# Tuning an antibody Fv against a bacterial integrase

The target is an integrase from Gammaproteobacteria, possibly just one domain of it. The site combines a helical face with neighbouring strands and loops.

Target sequence: MVSLSVNITNAAVISALIRAETLIMFLSAKGVQVKSVSLRHAQPVIRIARHAWCDEIKKQGRARFDHTGNDRFGRFRQGVYLDESGCRVVWSESIH

Starting Fv: VH: EVQLVQSGAEVKKPGSSVKVSCKASGGTFSKYETSWVRQAPGQGLEWMGGIIVNYGIANYAQKFQGRVTITADESTSTAYMELSSLRSEDTAVYYCARSNYKRIFRIDSWGQGTLVTVSS VL: NFMLTQPHSVSESPGKTVTISCTRSSGDIRGSYVYWYQQRPGSAPTTVIYRNNERASGVPDRFSGSIDSSSNSASLTISGLKTEDEADYYCQSFDNSPSHPVFGGGTKLTVL

Folding the sequences together gives this model.
């Protein structure tokens, strides 16, 4: 008998990937472009392109902004949405 | 909308094991994470572990690692929690709680609780 | 790996306002959502507040939730207290490694 329970140390990472895939499918259905996915301490971070969906999240009061920076084209900030799946969705947007 | 019905109260001796069941009706059990939370008399809520049923992935609180086993049977929409090597400190009401696995932060429903009494 | 600390008990008169605090010991309170549960004697918990400040269906608008990042805490505020509000109240957040619920110690609300 082969017991996969011996390798339960990866359960958190596997659970995180399952939740990320599910959220990416939802975002894809909304027409949102996913740029990358990373794990930070087993928490998925899904980076997306700016989209009208981000504006809906902001309108609902569910966006936070945790970084302000500058590049050659002006000021930028990072929008952050914490999903109840445990995933973070992040995007960059310009500040005028 | 999802109802969780747990097995009846049990009286156990120290050193024995208990297995509590949690049957879901309404909704889709295979799409949910089932958690087990206990409450000792006069005390607060303590998470013991949980399982994402359709993937068979169980996670346990470190305090209970090695003594608790959480399983599920999709065909009967029933989750189980087995706690071994019982001590008097394990006397508590044991709740199952359910969340959509897409919203693990949000508990959608609680079972009625199962009193387990551990006494000599 | 953190704890949520609540006062053991609070009491107040009918018609008054009470605030129950929930302080996170480490990590930013905004790193997860906070949920609030009401538990009446002999009953299972029921959700009062979702996602920091959203009332569950059927919960009166005199119940509200808030977050204070400067004190790293969440609060449940109940205005216009009624005797039916007498219960135990628990806050809950999540640890992300692995993702699992963390409960506060609970607060017994007495309405005198």
């Amino acid at each position: 008998m082969v017991s996969l329970s011996v390798n339960i140390t990866n359960a958190a990472v596997i659970s995180a990937l399952i939740r990320a895939e599910t959220l990416i499918m939802f975002l894809s259905a909304k027409g949102v472009q996913v740029k990358s996915v990373s794990l930070r301490h087993a928490q998925p971070v899904i980076r997306i392109a700016r989209h009208a969906w981000c504006d809906e999240i902001k309108k609902q009061g569910r966006a936070r902004f945790d970084h302000t920076g500058n590049d050659r084209f002006g000021r930028f900030r990072q929008g952050v949405y914490l999903d109840e799946s445990g995933c973070r969705v992040v995007w960059s947007e310009s500040i005028h | 909308e999802v109802q969780l019905v747990q097995s009846g109260a049990e009286v156990k001796k120290p050193g024995s094991s208990v297995k509590v069941s949690c049957k879901a009706s309404g909704g889709t059990f295979s799409k949910y994470e089932t958690s087990w939370v206990r409450q000792a008399p006069g005390q607060g809520l303590e998470w013991m572990g949980g399982i994402i049923v359709n993937y068979g992935i169980a996670n346990y609180a470190q305090k209970f690692q090695g003594r608790v086993t959480i399983t599920a049977d999709e065909s009967t929409s029933t989750a189980y929690m087995e706690l071994s090597s019982l001590r008097s400190e394990d006397t508590a009401v044991y709740y199952c709680a359910r969340s959509n696995y897409k919203r693990i932060f949000r508990i959608d429903s609680w079972g009625q609780g199962t009193l387990v009494t551990v006494s000599s | 790996n953190f704890m949520l600390t609540q006062p053991h008990s609070v009491s107040e008169s009918p018609g008054k306002t009470v605030t129950i605090s929930c302080t996170r010991s480490s990590g930013d309170i905004r790193g997860s959502y906070v949920y609030w549960y009401q538990q009446r004697p002999g009953s299972a918990p029921t959700t009062v507040i979702y996602r920091n400040n959203e009332r569950a269906s059927g919960v009166p608008d005199r119940f509200s939730g808030s977050i204070d990042s400067s004190s790293n805490s969440a609060s449940l505020t109940i205005s216009g207290l009624k005797t039916e509000d007498e219960a135990d109240y628990y806050c809950q957040s999540f640890d992300n490694s692995p993702s699992h619920p963390v409960f506060g110690g609970g607060t017994k609300l007495t309405v005198l």

H: and L: mark the binder's heavy and light chains, each numbered sequentially; unprefixed residues belong to the target. Initially, CDR-H2 lies against the helix around Ile18, while CDR-H3 and the light chain surround the loop carrying Glu84. Nothing here has been tested experimentally: structures and outcomes alike are model predictions.

Each mutant is built on and compared with the parent sequence, meaning the best design so far.

## Mutant 1

H:R103K and H:I104V alter CDR-H3, where the arginine touches Glu84 and the isoleucine meets Arg19 and Ser85. L:S32K replaces a serine grazing Leu82, and L:Y35W a tyrosine hydrogen-bonded to Glu84.

The changes seem to hurt predicted binding and are dropped. The heavy-chain replacements keep their contacts, but tryptophan leaves Glu84, and H:Phe105 loses its backbone bond there. Poorer hydrogen bonding around Glu84 may be responsible.

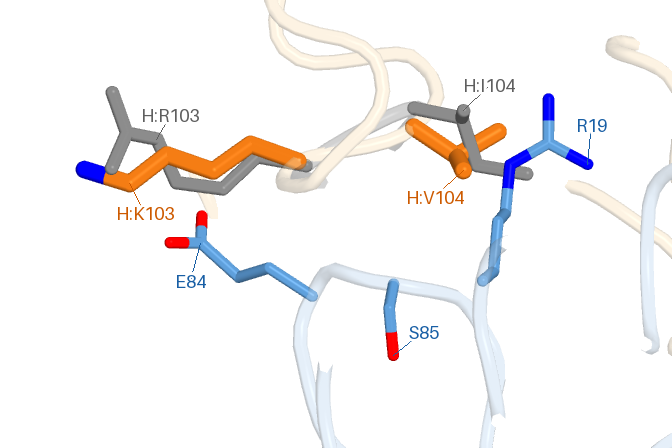
H:I104V and H:R103K beside Arg19, Glu84 and Ser85, with old side chains gray, new ones orange and target residues blue. Only one of the repeated predictions is pictured each time, with dashes for its possible hydrogen bonds; some don't hold up in repeat predictions, and the text doesn't count them.

## Mutant 2

H:Y101L changes a contact with Ile18, and L:E54V a salt bridge to Arg62. H:F105Y and L:Y33A replace two rings resting against Leu82 and Glu84.

The set greatly weakens predicted binding. No reliable bound arrangement emerges, so the cause is uncertain, though alanine cannot reproduce L:Tyr33's packing or its hydrogen bond to the Leu82 backbone.

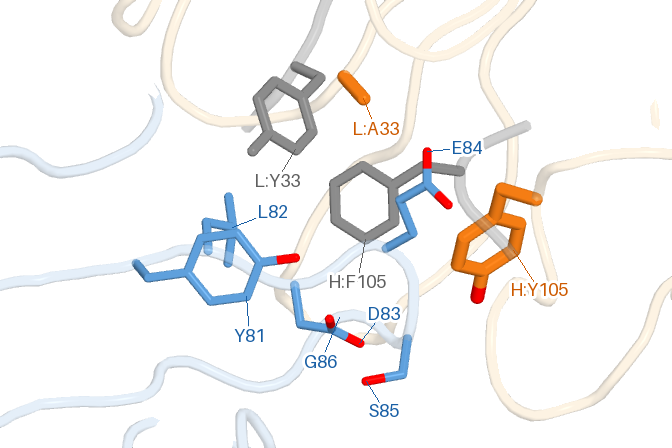
H:F105Y and L:Y33A beside the target stretch from Tyr81 to Gly86.

## Mutant 3

H:Y101G removes a ring touching Ile18. L:R51G removes an arginine that pairs with Glu84 but sits near the likewise positive Arg62.

In the model, the pair appears to be neutral, and the parent sequence stays. Both glycines largely disengage, the binder shifts, and H:Glu33 gains a salt bridge to Arg19. That bridge and reduced repulsion may offset the losses.

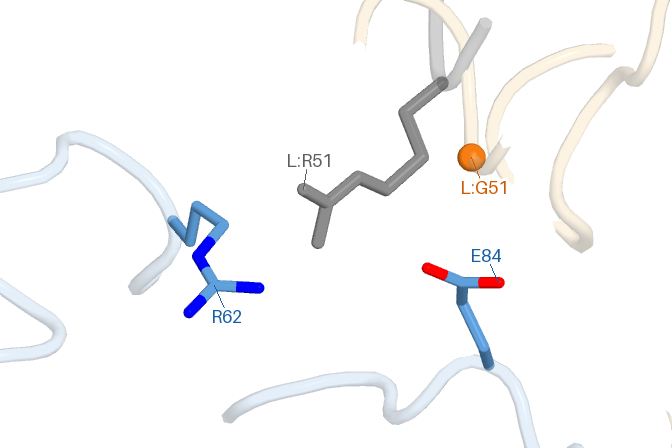
L:R51G with Arg62 and Glu84.

## Mutant 4

H:I57E puts a charge where isoleucine rests on Ala11 and Ile14. L:R30Y replaces an arginine that only brushes Arg64.

For this variant, predicted affinity falls. The tyrosine settles against Arg64, but the glutamate loses Ile14. A carboxylate probably suits this nonpolar patch poorly.

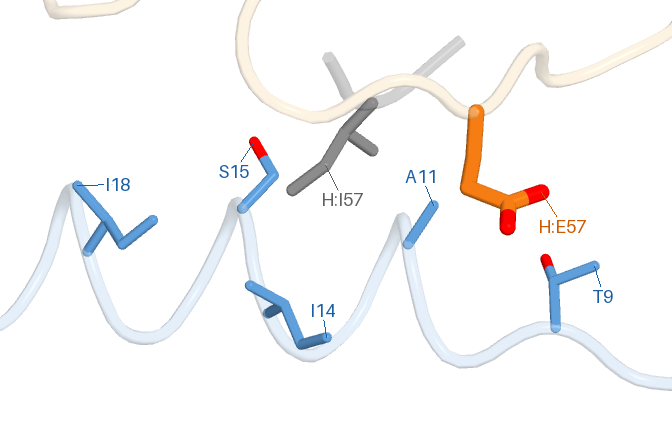
H:I57E near Ala11, Ile14 and Ile18.

## Mutant 5

H:I104L alters the contact with Arg19 and Ser85, and H:R106G removes a salt bridge to Glu84. L:S32T and L:Y33T replace a marginal and a close partner of Leu82, respectively.

Once these are in, affinity is expected to be much lower. The model cannot place the binder confidently. Stripping two large side chains from around Glu84 is one plausible cause.

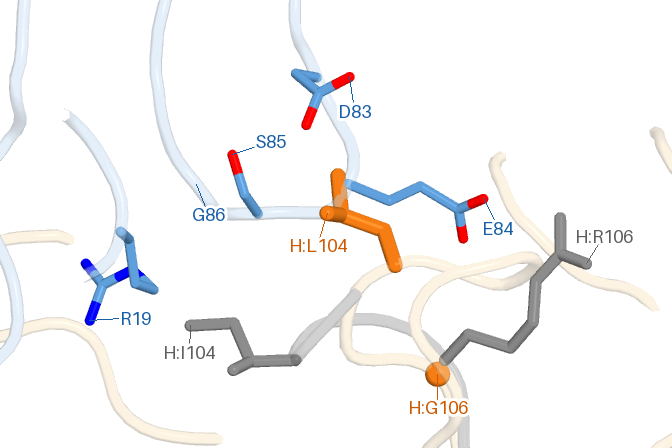
H:I104L and H:R106G laid onto the parent's pose, near Arg19, Glu84 and Ser85.

## Mutant 6

H:I104F enlarges the residue lying against Arg19 and Ser85, while L:S32N changes the serine skimming Leu82.

The pair is likely a large improvement, and it becomes the parent sequence. Phenylalanine keeps the same partners and the backbone bond to Glu84, while the asparagine stays peripheral. Elsewhere, H:Ile52 and H:Asn59 gain helix contacts. A flat ring may fit better along Arg19's long side chain, although neither change is tested alone.

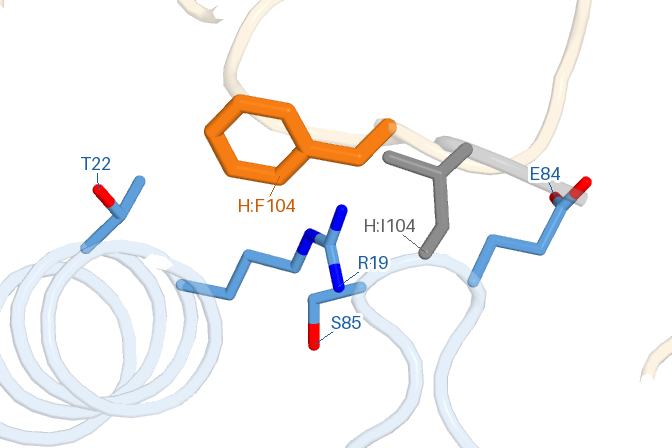
H:I104F among Arg19, Thr22, Glu84 and Ser85.

## Mutant 7

H:I52E replaces an isoleucine on Ser15 and Ile18. H:R106K and L:R51N change both arginines paired with Glu84, and L:E54Q neutralizes Arg62's partner.

The combination appears to compromise predicted binding severely, leaving no trustworthy complex to inspect. Placing a charge against Ile18 while disturbing several salt bridges may be too much at once.

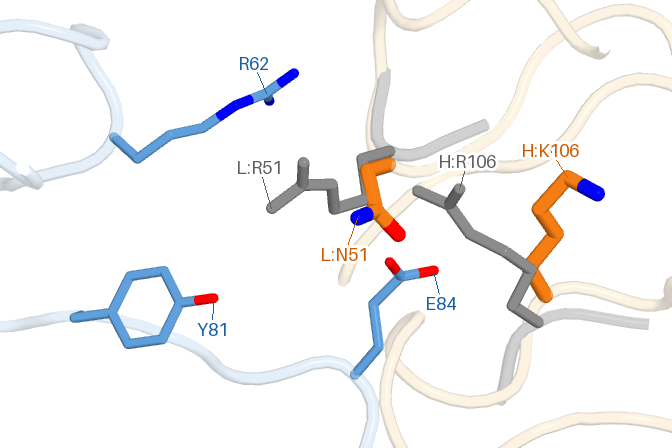
L:R51N and H:R106K laid onto the parent's pose, near Arg62, Tyr81 and Glu84.

## Mutant 8

H:Y101L, H:K102R and H:R103S rewrite part of CDR-H3. In this parent, the tyrosine rests on Thr22, the lysine hardly reaches Thr22, Asp83 and Ser85, and the arginine touches Glu84.

The changes seem to help predicted binding, and all carry forward. H:Arg102 lies across Thr22 and Phe26, forms a salt bridge with Asp83 and bonds backbone to backbone with Ser85. Its two altered neighbours make only faint contact, so arginine's reach is a plausible but unisolated explanation.

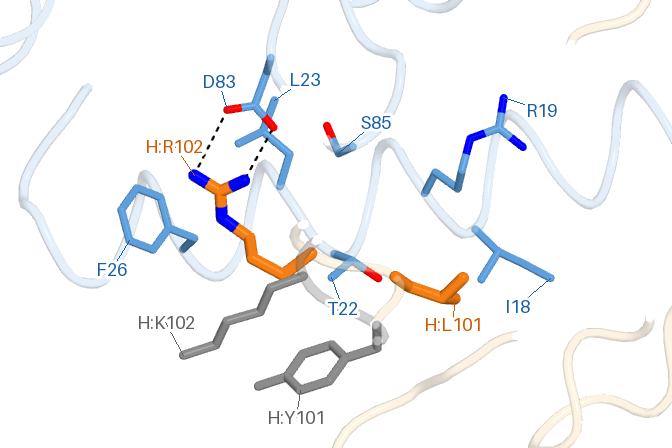
H:K102R and H:Y101L near Thr22, Phe26, Asp83 and Ser85.

## Mutant 9

H:K31N and L:E54Q replace the salt-bridge partners of Glu21 and Arg62. H:F105T removes a ring touching Leu82, Glu84 and Gly86, and L:N96D alters a loose contact with His41 and Gln43.

Together they weaken modelled binding. Threonine adds a hydrogen bond to the Glu84 backbone and aspartate meets Gln43, but these apparently fail to repay the lost bridges and ring packing.

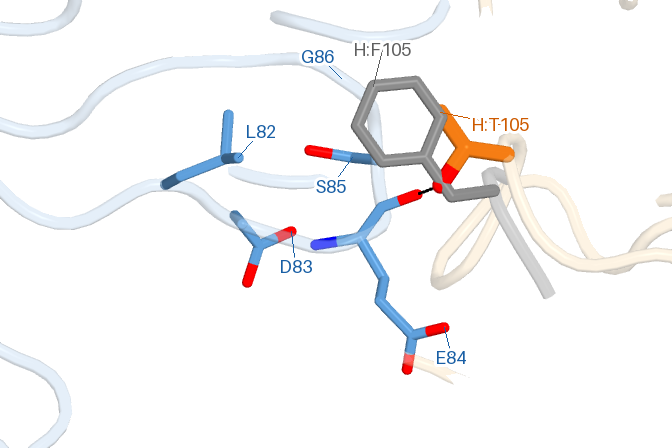
H:F105T beside Leu82, Glu84 and Gly86.

## Mutant 10

H:R102Y replaces Asp83's partner, H:F104Y adds a hydroxyl to the ring on Arg19, and L:Y33K replaces the tyrosine holding Leu82 and Glu84.

By the calculation, this appears to compromise binding badly. No dependable geometry results. A lost charge pair, an awkward hydroxyl or missing aromatic packing could each contribute.

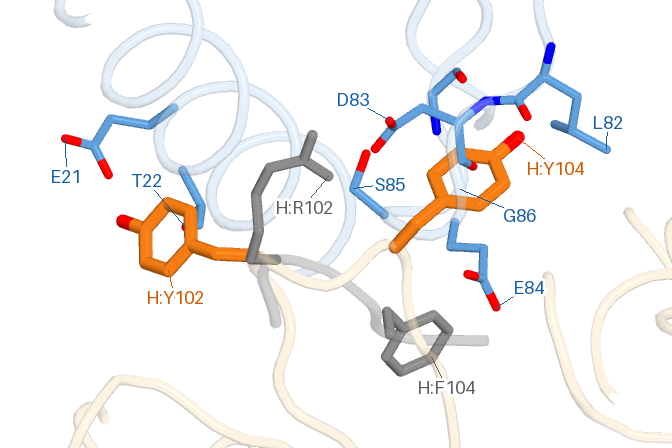
H:R102Y and H:F104Y laid onto the parent's pose, near Thr22, Asp83 and Ser85.

## Mutant 11

H:R106H changes an arginine paired with Glu84. L:N32D and L:N53D make acids of asparagines that graze Leu82 and hydrogen-bond to Arg62, respectively.

For this variant, computed affinity falls sharply. L:Asp53 gains a salt bridge to Arg62, but histidine scarcely reaches Glu84. Removing a positive charge while adding two negative ones may be unfavourable near the acidic Asp83 and Glu84.

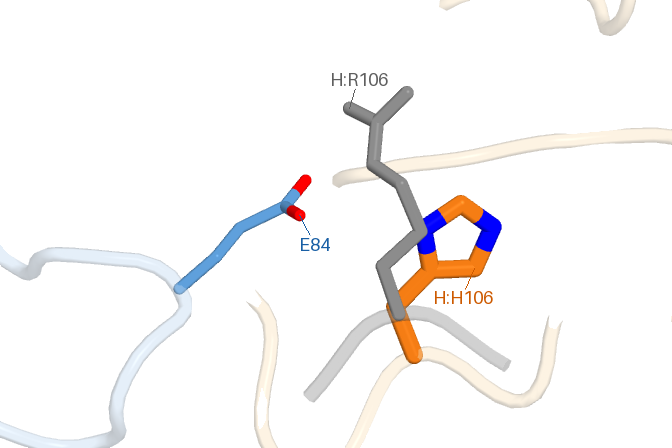
H:R106H beside Glu84.

## Mutant 12

H:F105T again replaces the ring on Leu82, Glu84 and Gly86. It comes with L:G31T, at a backbone bond to Arg88; L:P98L, at a glancing contact with Ala12; and H:T28S, outside the interface.

With these in place, affinity is predicted to be higher, and all join the parent sequence. H:Thr105 adds a hydrogen bond to the Glu84 backbone, and L:Thr31's backbone bonds to both Gln43 and Arg88. These bonds may help, but mutant 9 also carries H:F105T, so the accompanying changes evidently matter.

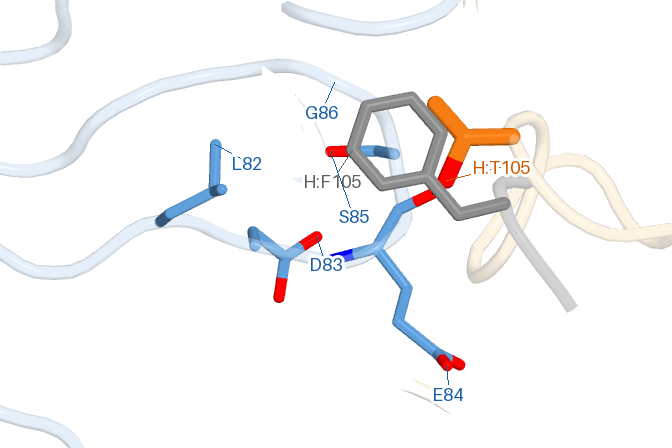
H:F105T against the target stretch from Leu82 to Gly86.

## Mutant 13

H:I52L alters packing on Ser15 and Ile18, and H:G56F replaces a glycine skirting Leu4 to Val6. H:R106L and L:E54A remove salt bridges to Glu84 and Arg62.

This is likely a wash, and it is not kept. Both leucines make little contact and the alanine has no steady partner, but H:Phe56 and H:Ala58 form backbone bonds with Asn7, perhaps compensating. Neither salt bridge looks indispensable.

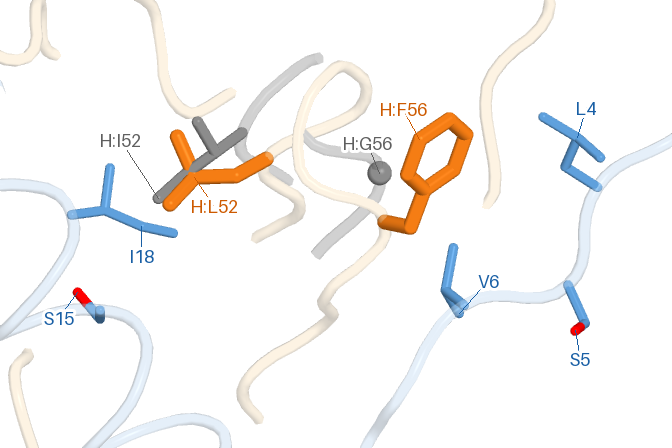
H:G56F and H:I52L near Leu4, Val6, Ser15 and Ile18.

## Mutant 14

H:R102I replaces the arginine spanning Thr22, Phe26 and Asp83, and L:N96F an asparagine on Ala42 and Gln43. L:N32S alters a fringe contact near Leu82, and H:V53L a residue with no steady partner.

The changes seem to hurt predicted binding. Isoleucine keeps the helix contacts and adds Leu23, while phenylalanine adds Gly86. However, the Asp83 bridge and L:Arg30's backbone bond to Arg88 vanish, suggesting that extra nonpolar contact does not cover the losses.

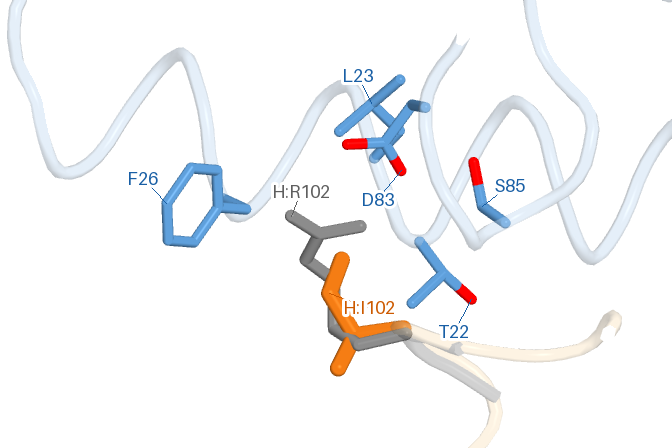
H:R102I near Thr22, Leu23, Phe26 and Asp83.

## Mutant 15

H:I52F enlarges the residue on Ser15 and Ile18, and H:R102K returns Asp83's partner to lysine.

The pair has essentially no effect on predicted binding and is not adopted. Both residues lose their firm contacts, while H:Gly56 and H:Ala58 gain backbone bonds with Asn7. As in mutant 13, those bonds may compensate, and they evidently need no side chain at H:56.

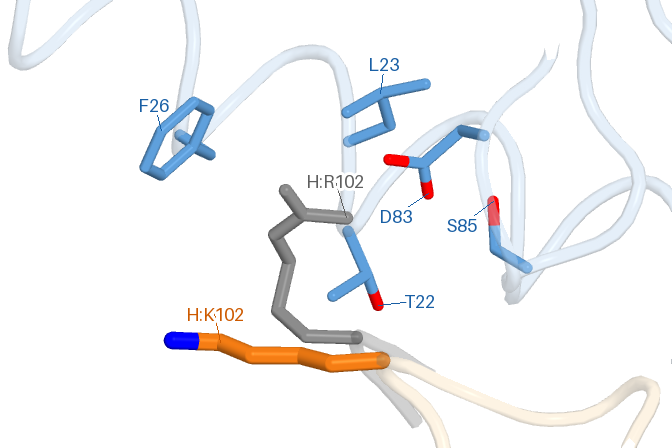
H:R102K near Thr22, Phe26, Asp83 and Ser85.

## Mutant 16

L:N32D changes a residue loosely touching Gln43, Leu82 and Gly86. L:S97M changes one just reaching Ala12 and Ala42.

In the model, this appears to be neutral, so the parent sequence stays. Aspartate hydrogen-bonds to Gln43 and methionine rests on Ala42, but H:Thr105 loses its packing against Glu84. These small effects may cancel, and L:N32D alone seems unlikely to explain mutant 11.

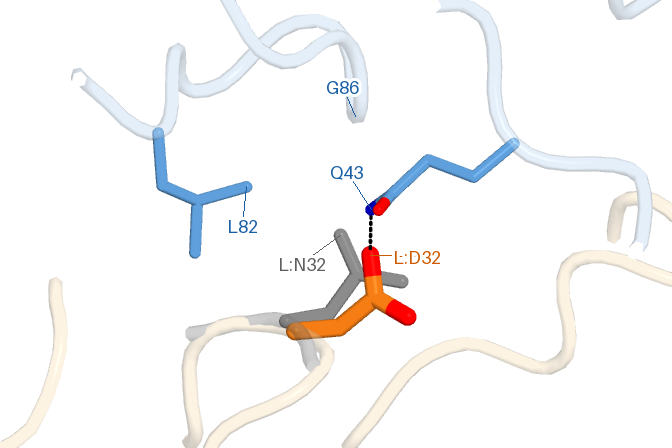
L:N32D with Gln43, Leu82 and Gly86.

## Mutant 17

H:F104L removes the ring on Arg19 and Ser85, and L:R51Y a salt bridge to Glu84. L:N96F adds bulk against Ala42 and Gln43, as does L:L98W near Ala12.

For this variant, predicted affinity falls steeply. L:Phe96 gains contacts, but H:Leu104 loses Ser85, and both it and H:Thr105 lose their backbone bonds to Glu84. Since mutant 3 tolerates losing L:Arg51, a loosened CDR-H3 seems a likelier cause than the missing bridge.

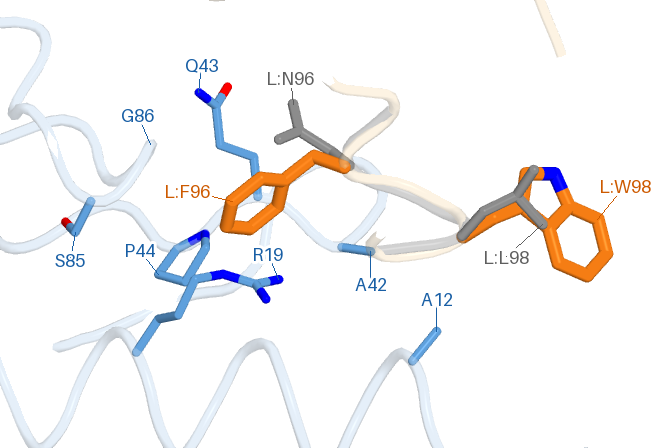
L:N96F and L:L98W near Ala12, Arg19, Ala42 and Gln43.

## Mutant 18

H:G56R replaces the glycine near Leu4 to Val6, and H:I57V trims the contact with Ile14. L:T31S alters a residue whose backbone bonds to Gln43 and Arg88, and L:Y33R the ring on Leu82 and Glu84.

Once these are in, affinity is expected to be lower. H:Arg56 gains a backbone bond to Asn7 and valine keeps Ile14. However, L:Arg33 loses Glu84, L:Ser31 loses Arg88, H:Ile52 leaves the helix and H:Arg102 loses its Ser85 bond. These scattered losses probably outweigh the gain.

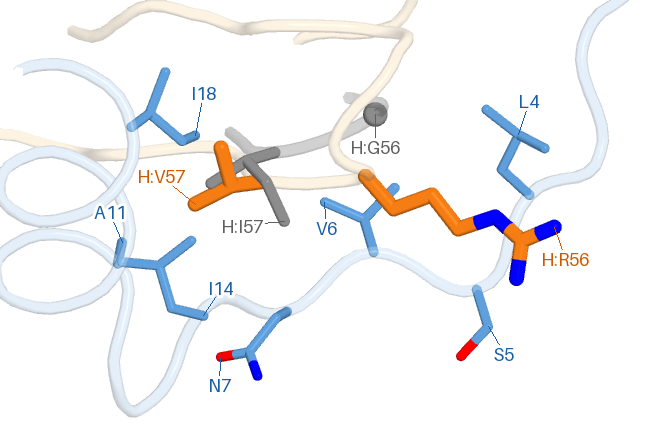
H:I57V and H:G56R near Asn7, Ala11, Ile14 and Ile18.

## The resulting design

Mutant 12 is the best overall, with far better predicted binding than the start and a confidently modelled interface. It carries H:T28S, H:Y101L, H:K102R, H:R103S, H:I104F, H:F105T, L:G31T, L:S32N and L:P98L.

Final Fv: VH: EVQLVQSGAEVKKPGSSVKVSCKASGGSFSKYETSWVRQAPGQGLEWMGGIIVNYGIANYAQKFQGRVTITADESTSTAYMELSSLRSEDTAVYYCARSNLRSFTRIDSWGQGTLVTVSS VL: NFMLTQPHSVSESPGKTVTISCTRSSGDIRTNYVYWYQQRPGSAPTTVIYRNNERASGVPDRFSGSIDSSSNSASLTISGLKTEDEADYYCQSFDNSLSHPVFGGGTKLTVL

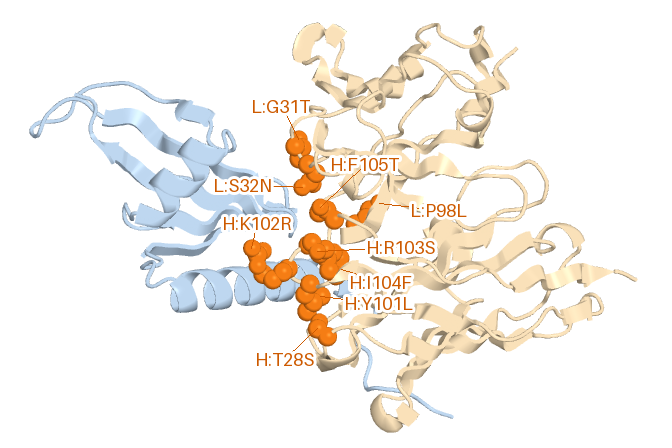
The whole final complex, with the target pale blue, the binder pale orange and side chains that differ from the start as orange spheres.

## What this target wants

Every mutant combines changes, so single-position preferences are inferences. The predictions chiefly favour a CDR-H3 whose backbone at H:102, H:104 and H:105 bonds to Glu84 and Ser85. They prefer phenylalanine at H:104 against Arg19, and arginine at H:102 reaching both Phe26 and Asp83, though lysine can be tolerated. Threonine at H:105 can trade ring packing for a hydrogen bond.

Around that core, they favour tyrosines at L:33 and L:35 to hold Leu82 and Glu84, positive charge near Glu84 from H:Arg106 or L:Arg51, and nonpolar residues at H:52 and H:57 facing the helix.

They disfavour combinations that put acids on that nonpolar patch, replace L:Tyr33, or place valine, leucine or tyrosine at H:104. Individual salt bridges can be exchanged for other contacts, but extra bulk at L:96 or L:97 brings no evident predicted gain.